# Mutating a minibinder against 2,3-dihydroxybiphenyl 1,2-dioxygenase

A phenylalanine on a loop marked the site on the target, 2,3-dihydroxybiphenyl 1,2-dioxygenase from Actinomycetes. Around it lay nonpolar side chains, proline-rich loops and a positively charged patch. All structures and binding effects here were computed rather than measured.

Target sequence: MEIVGLGYMGLESKNTEGWRTYAPEVLGMAVRPSDGPALLLRMDDRNHRIAIRPGDRDRLSYIGWELLNRPAWEEALQILAAEGYAPEIADPGLREERAVHAMAWIHGPDDVRHEFYYGHGFDSHTFLPGRPHNGFVTGEGGFGHVVLTVPAWTDELNHFIEDVLKFKWFGSGADTGKRRFYRPRRNHRTHAIGYSIVPGVLGLQHVGIEVHDLDDVGIAYDRVLERGDPLMATLGRHTQDPVISFYAFTPSGFPLEYINAGVEDSEVHPFVEGKPESLSIWGHKFNPDAPKPSTMYSAAESVTSDS

Starting binder: MSEKVKEFLEVLDMSIFMALKFGKGNNEDLEELKEFFKEEFGNDPALKEFVSDDDEEYDEFMDELFEVF

The predicted pose of the binder on its target:
Amino acid sequence: MEIVGLGYMGLESKNTEGWRTYAPEVLGMAVRPSDGPALLLRMDDRNHRIAIRPGDRDRLSYIGWELLNRPAWEEALQILAAEGYAPEIADPGLREERAVHAMAWIHGPDDVRHEFYYGHGFDSHTFLPGRPHNGFVTGEGGFGHVVLTVPAWTDELNHFIEDVLKFKWFGSGADTGKRRFYRPRRNHRTHAIGYSIVPGVLGLQHVGIEVHDLDDVGIAYDRVLERGDPLMATLGRHTQDPVISFYAFTPSGFPLEYINAGVEDSEVHPFVEGKPESLSIWGHKFNPDAPKPSTMYSAAESVTSDS
Amino acid sequence: MSEKVKEFLEVLDMSIFMALKFGKGNNEDLEELKEFFKEEFGNDPALKEFVSDDDEEYDEFMDELFEVF
């Protein structure tokens, strides 16, 4: 199948209301008016990109993969069915809730609900950021990226990502097999989905959001510090994908990487090669006192327990 | 914090950070985690120096890491 990009995500959260200030004031997102219990976040001219629903836990509820059109979507469903996934087709109510023309979903080998859709709805209101802000890098590239934790890299998961979804490996430069980053073949992002291997653990590790202006990363960092939101990693610049970012915890108990893909004139400044495979040129100091992500959970409880 | 742990914090990656953070206080099988890390560190050019041939030295290092995280 030919996936365009990671179009949307949904969360269950113990602190949905915390997003009403966090999303606009830190991230620059807009809260879409809604009569229902879901908090809907806008990043562009689409109806919404992130939906947050009240619940008794913090969890990734679903991710949505955009297809180009109806023929591409119907082909995707045929491929999923032929591979032994029983795709379920969304009824009119669920299509309206997702603001898409059509959607079908499966339960993935990563314990995540994967939704496949076409016809992403636009809002009639012009997107205005929730604070003075120069906008998000979105469009067909999707809203950003997600990184999931899995207990092991299995043949089933590898087949799903590489052979069923037809995603391309984005090499990390580290030949350890601990991290795997993938992108849709025609997508300009370095990755849309990544996997970390952690024994006995499943769930959402982090989300990445990209902005056009470096100053919006700096302002968000200042806002995080003023609010006292826990940092997972300080402001820094990665070596291999030379984005500037920081990682801080959201109200839903997972780190969000807030990213600018800016390239400076000193791009010819060599990476810190000959250091112990430094992941960053500067910054990105991990905070050992950071909370445990509440969106991660024991794989044993997912697989066999009905208790 | 020991100098060895400070050096480790400069070269660890996200997967190892999350495995240490999740294992803190939630995994009854800390020996399973220590064996996982021994293999992961041994296979990583940046981290292999933290795997001691002396099992007691490795256990002490790992106990210190678990207290930090």

That phenylalanine, F286, met L12, M14 and F17 of the 69-residue binder, whose helix 2 supplied most of the interface. Throughout, positions up to 69 are the binder's and higher numbers are the target's.

1. The binder bearing K to R at position 21, F to Y at position 22 and F to Y at position 36 was predicted to perform like the running best, the starting design. R21 kept lysine's hydrogen bonds to the P288 and A290 backbone, Y22 added one to the S298 backbone, and Y36 reached V198. These conservative mutations were not kept.

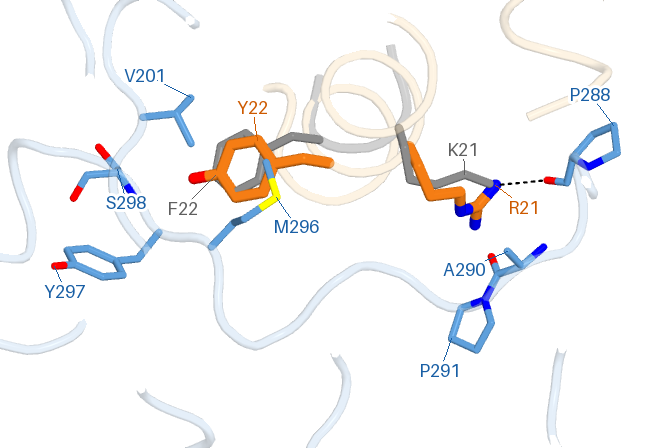
K to R at position 21 and F to Y at position 22 near P288, A290 and S298, with old side chains gray, new ones orange and target residues blue. These views use one predicted model apiece and draw its polar contacts as dashes; the text follows the consensus of the predictions, so the two can differ.

2. S to E at position 15 with N to S at position 26 was a predicted gain for binding. In helix 2, E15 kept the hydrogen bond to S196 and added a salt bridge to R179, while S26 only grazed K292. Charge pairing was the likelier cause, and both mutations were carried forward.

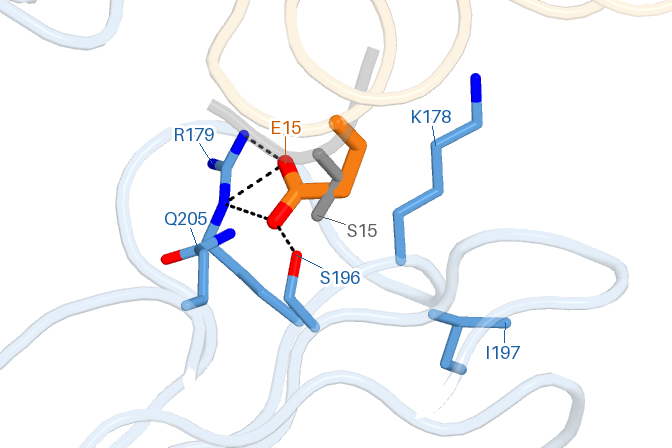
S to E at position 15, beside target K178, R179 and S196.

3. In the variant with L to I at position 12, M to A at position 14 and F to Y at position 22, the modelled interaction was greatly weakened. The small A14 lost Q205 and M232, Y22 left V201 and Y297, and E15 lost its salt bridge. Thinner packing may have been responsible, and the variant was dropped.

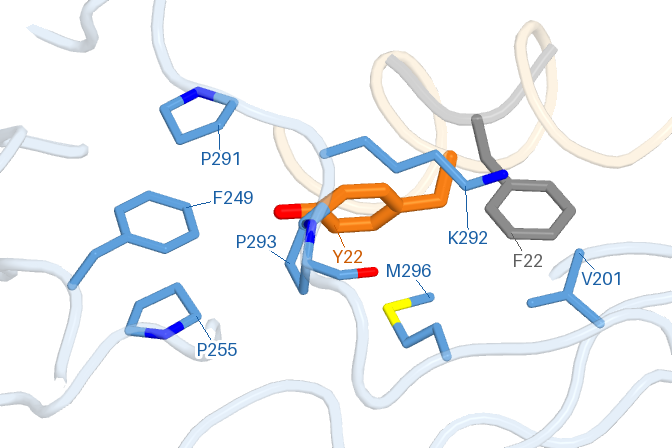
F to Y at position 22, among target K292, P293 and M296.

4. Changing K to Q at position 21 and F to N at position 22 hurt predicted binding badly. Q21 still bonded to the target's backbone, but without a ring, position 22 lost V201, Y297 and S298. The running best stood.

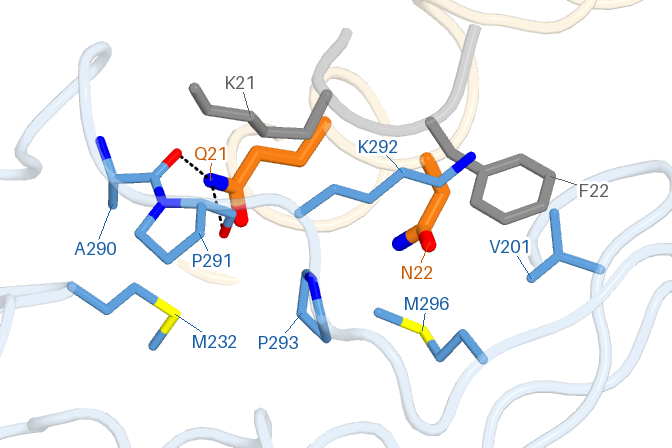
K to Q at position 21 and F to N at position 22, near target A290, P291 and M296.

5. For I to T at position 16, K to Q at position 21 and F to N at position 22, the computed verdict was stabilizing, and all three were kept. The binder shifted: E15 hydrogen-bonded to Q205 and M14 reached A233, although E10 and D13 lost salt bridges. Only T16 distinguished this step from the previous one, yet it merely brushed K178, so it may have acted through the shift.

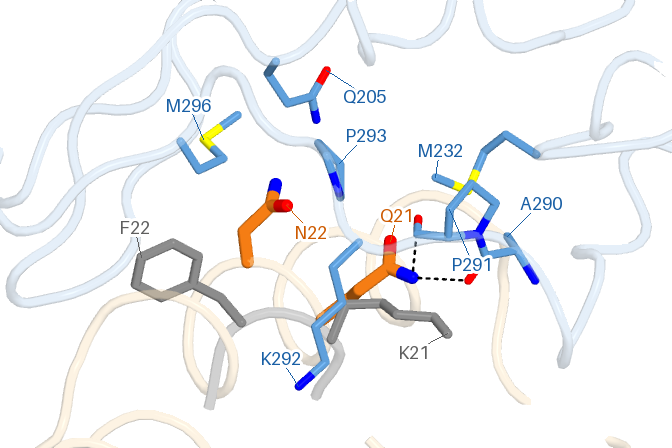
K to Q at position 21 and F to N at position 22, near target K292, P293 and M296.

6. The binder bearing G to N at position 25 and E to P at position 49 underperformed the running best in the prediction and was set aside. N25 gained a hydrogen bond to K292, loop residue P49 made no lasting contact, and S26 lost Y297. The contacts gave no clear explanation.

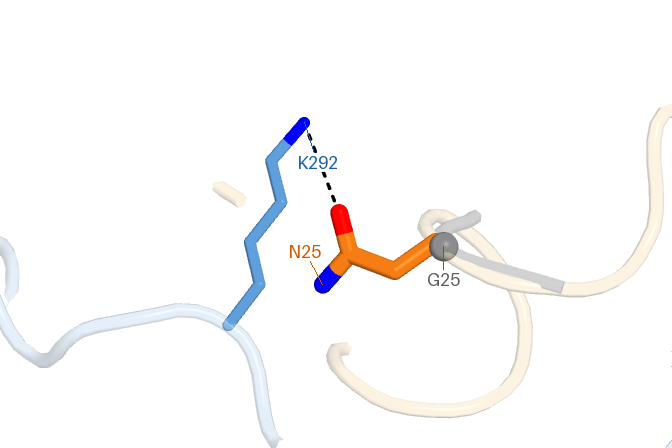
G to N at position 25, beside target K292.

7. The combination of M to I at position 14, E to A at position 28 and L to V at position 65 was a predicted loss and was not kept. I14 traded A233 for F286, A28 skimmed P199 and V201, and Q21 lost its bond to A290. V65 lay off the interface in helix 4, where a smaller side chain might have loosened the binder's fold.

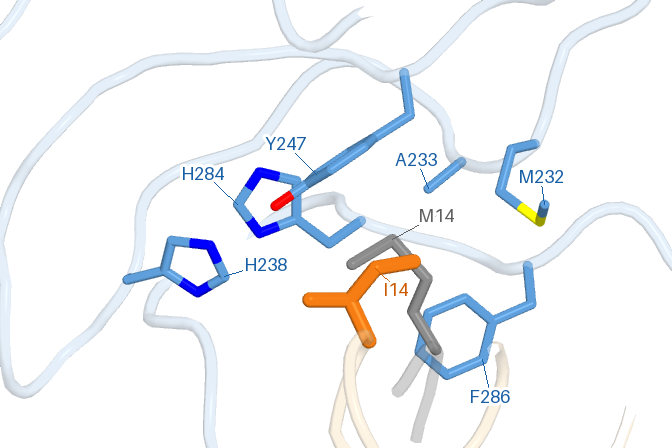
M to I at position 14, among target A233, Y247 and F286.

8. In the variant with G to N at position 25 and D to N at position 59, the computed interaction was weakened. N25 rested against K292, which Q21 no longer touched, and N59 had no stable target contact. Both variants carrying N25 were discarded, suggesting that glycine suited this spot better.

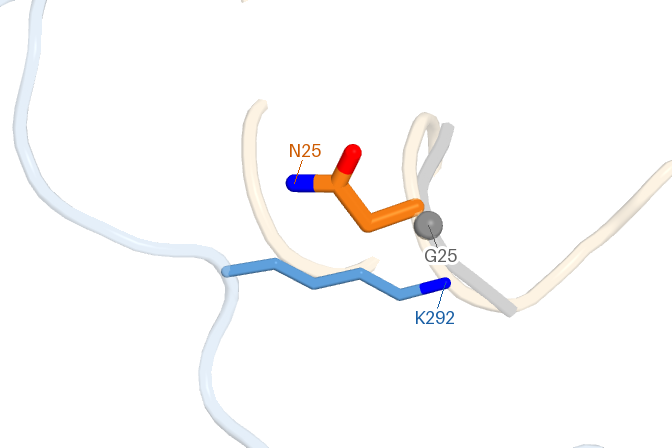
G to N at position 25, with target K292.

9. Changing M to I at position 18, N to Y at position 22 and G to P at position 25 hurt predicted binding, leaving the running best in place. Y22 gained bonds to the P293 and M296 backbone, but the binder moved, position 18 lost M232 and E15 lost its bond to Q205. Proline, lacking a backbone NH, may also have strained helix 2.

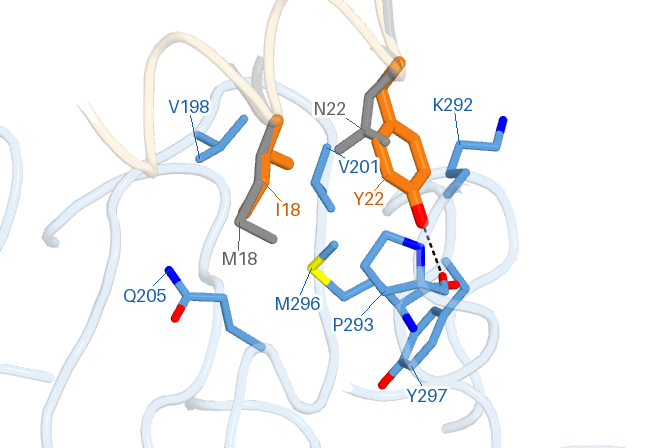
N to Y at position 22 and M to I at position 18 near target Q205 and M296, with the old binder laid onto the new pose.

10. For M to I at position 14, S to W at position 26 and F to L at position 69, the prediction was more stable binding, and all three were carried forward. W26 lay against V201, M296 and Y297 and hydrogen-bonded to the P293 backbone, a good use of a broad ring with an NH donor. I14 added F286, T16 bonded to R179, and position 69 let go of K292. W26 plausibly contributed, though no variant isolated it.

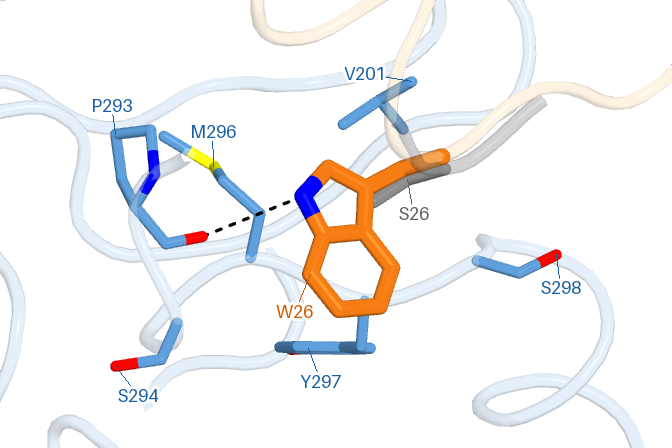
S to W at position 26, among target V201, P293, M296 and Y297.

11. The binder bearing E to S at position 15 and Q to L at position 21 was predicted to fall far below the running best and was dropped. It could not be placed reliably on the target. E15 had touched R179 and F181 and bonded to Q205, while Q21 had bonded to the A290 and P291 backbone. Serine has less reach, and leucine's side chain cannot hydrogen-bond, so either could have mattered.

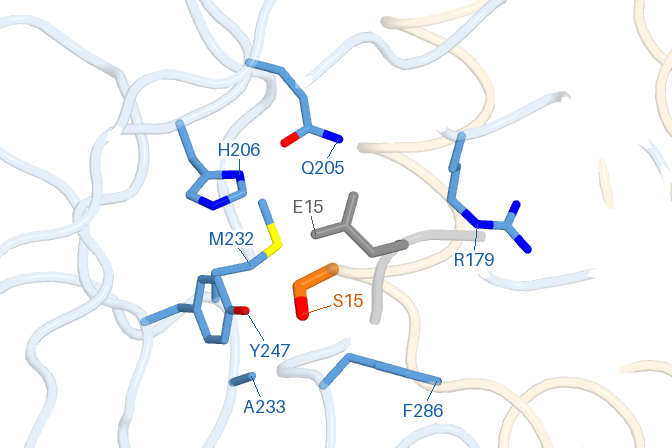
E to S at position 15 near target R179 and Q205, with the variant laid onto the earlier pose.

12. Together, G to Q at position 23, F to E at position 36 and V to L at position 68 were a large predicted loss and were rejected. Again, no trustworthy bound arrangement emerged. F36 in helix 3 had covered K178, I197 and P199, a largely nonpolar surface that probably suited glutamate poorly. Q23 may also have crowded V198 and V201.

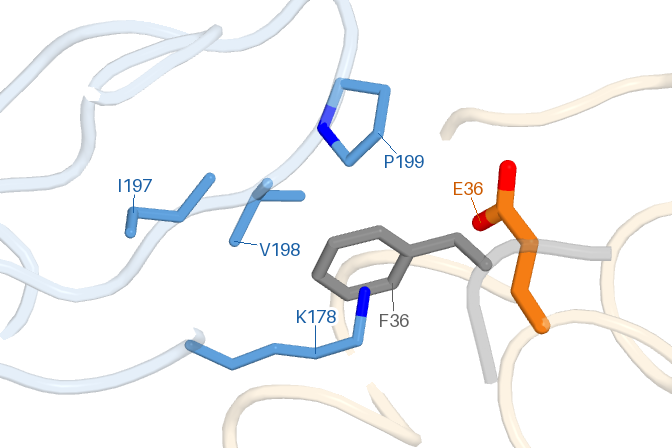
F to E at position 36, beside target K178, I197 and P199.

13. In the variant with E to R at position 10, W to R at position 26 and E to L at position 32, the modelled interaction was weakened, so the running best stayed. R26 kept tryptophan's partners, L32 still met P199, and position 10 lost only a glancing contact with K285. The contacts explained little, though a charged arginine may suit V201 and M296 less well than a ring.

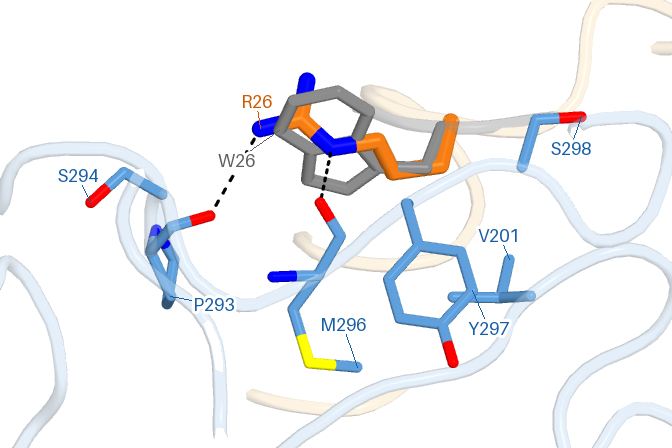
W to R at position 26, among target V201, M296 and Y297.

14. Changing Q to W at position 21 and N to Y at position 22 sharply hurt predicted binding, and neither was kept. Both rings found packing, including against M232, but position 21 lost its bonds to the target's backbone. The bonds from E15 to Q205 and T16 to R179 also disappeared. Added bulk apparently could not replace these polar contacts.

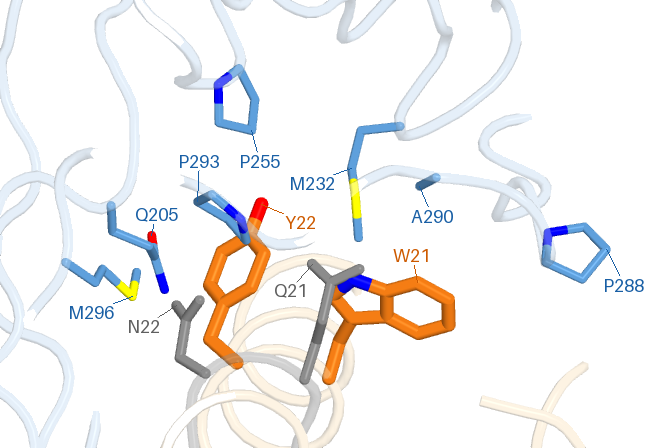
Q to W at position 21 and N to Y at position 22, near target M232, A290 and M296.

15. For N to Y at position 22, W to V at position 26 and N to I at position 27, the computed verdict was destabilizing, and the variant was set aside. The binder shifted, with Y22 taking over tryptophan's patch and V26 touching only K292. Loop residue I27 lost asparagine's bond to the P199 backbone, and E15 and T16 lost their hydrogen bonds too, which may have outweighed the new packing.

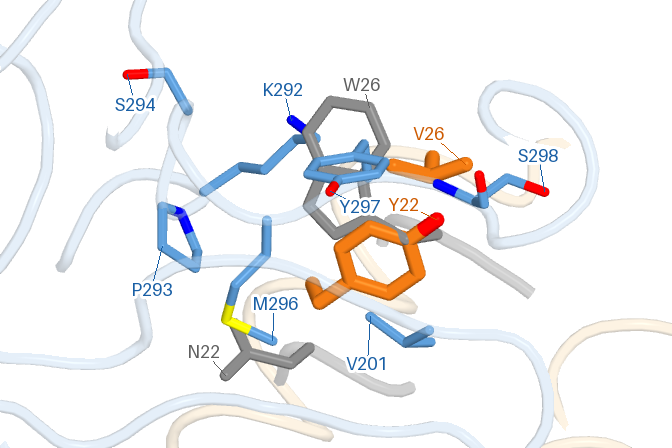
N to Y at position 22 and W to V at position 26, near target V201, K292 and Y297.

16. The binder bearing K to R at position 6 and L to M at position 12 was predicted to underperform the running best and was not kept. Position 6 in helix 1 made no lasting contact either way, and M12 met F286 as leucine had. The contacts did not explain the loss.

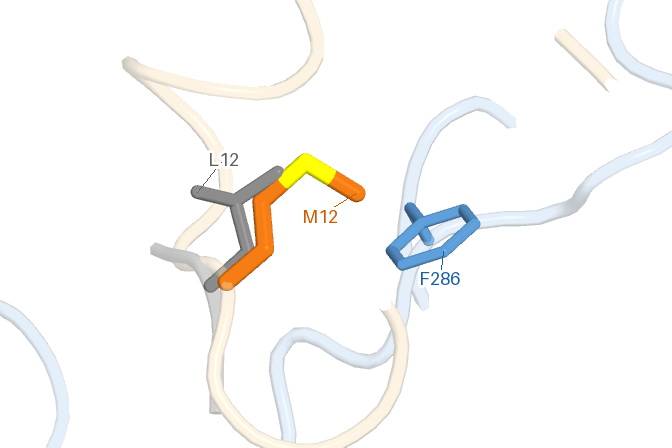
L to M at position 12, beside target F286.

The overall best came from step 10 and combined I14, E15, T16, Q21, N22, W26 and L69. It was predicted to bind far better than the start, with a confidently modelled interface.

Final binder: MSEKVKEFLEVLDIETFMALQNGKGWNEDLEELKEFFKEEFGNDPALKEFVSDDDEEYDEFMDELFEVL

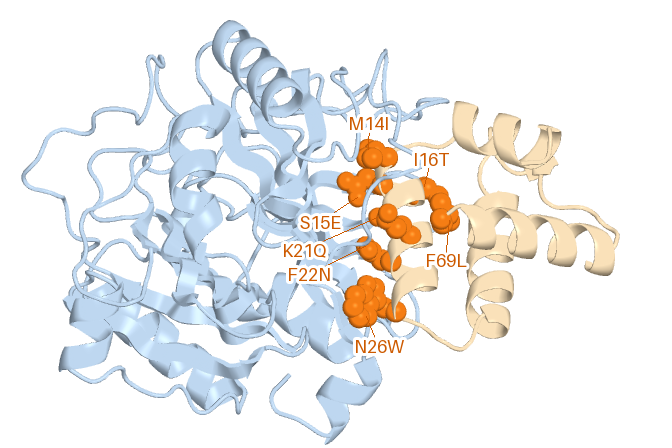
The final complex, with the target pale blue, the binder pale orange and side chains that differ from the start as orange spheres.

The predictions favored a helix 2 that combined nonpolar packing with well-placed polar groups. Hydrophobic side chains at binder positions 14, 17 and 18 covered the target's M232, Y247 and F286, helped by leucine at 12. Aromatic rings suited position 26, against V201, M296 and Y297, and position 36, against P199. The preferred polar groups were glutamate at 15 and threonine at 16 near R179, hydrogen-bond donors at 21 and 27 for the target's loop backbone, and glutamates at 39 and 40 facing K178 and R179.

Most mutations came in groups, so the warnings are tentative. The predictions disfavored variants with alanine at 14, hydrophobic residues at 21, asparagine or proline at 25, arginine or valine at 26, or glutamate at 36. Tyrosine at 22 often added contacts but never appeared in an improved design, so extra packing there is best weighed against the hydrogen bonds it might disturb.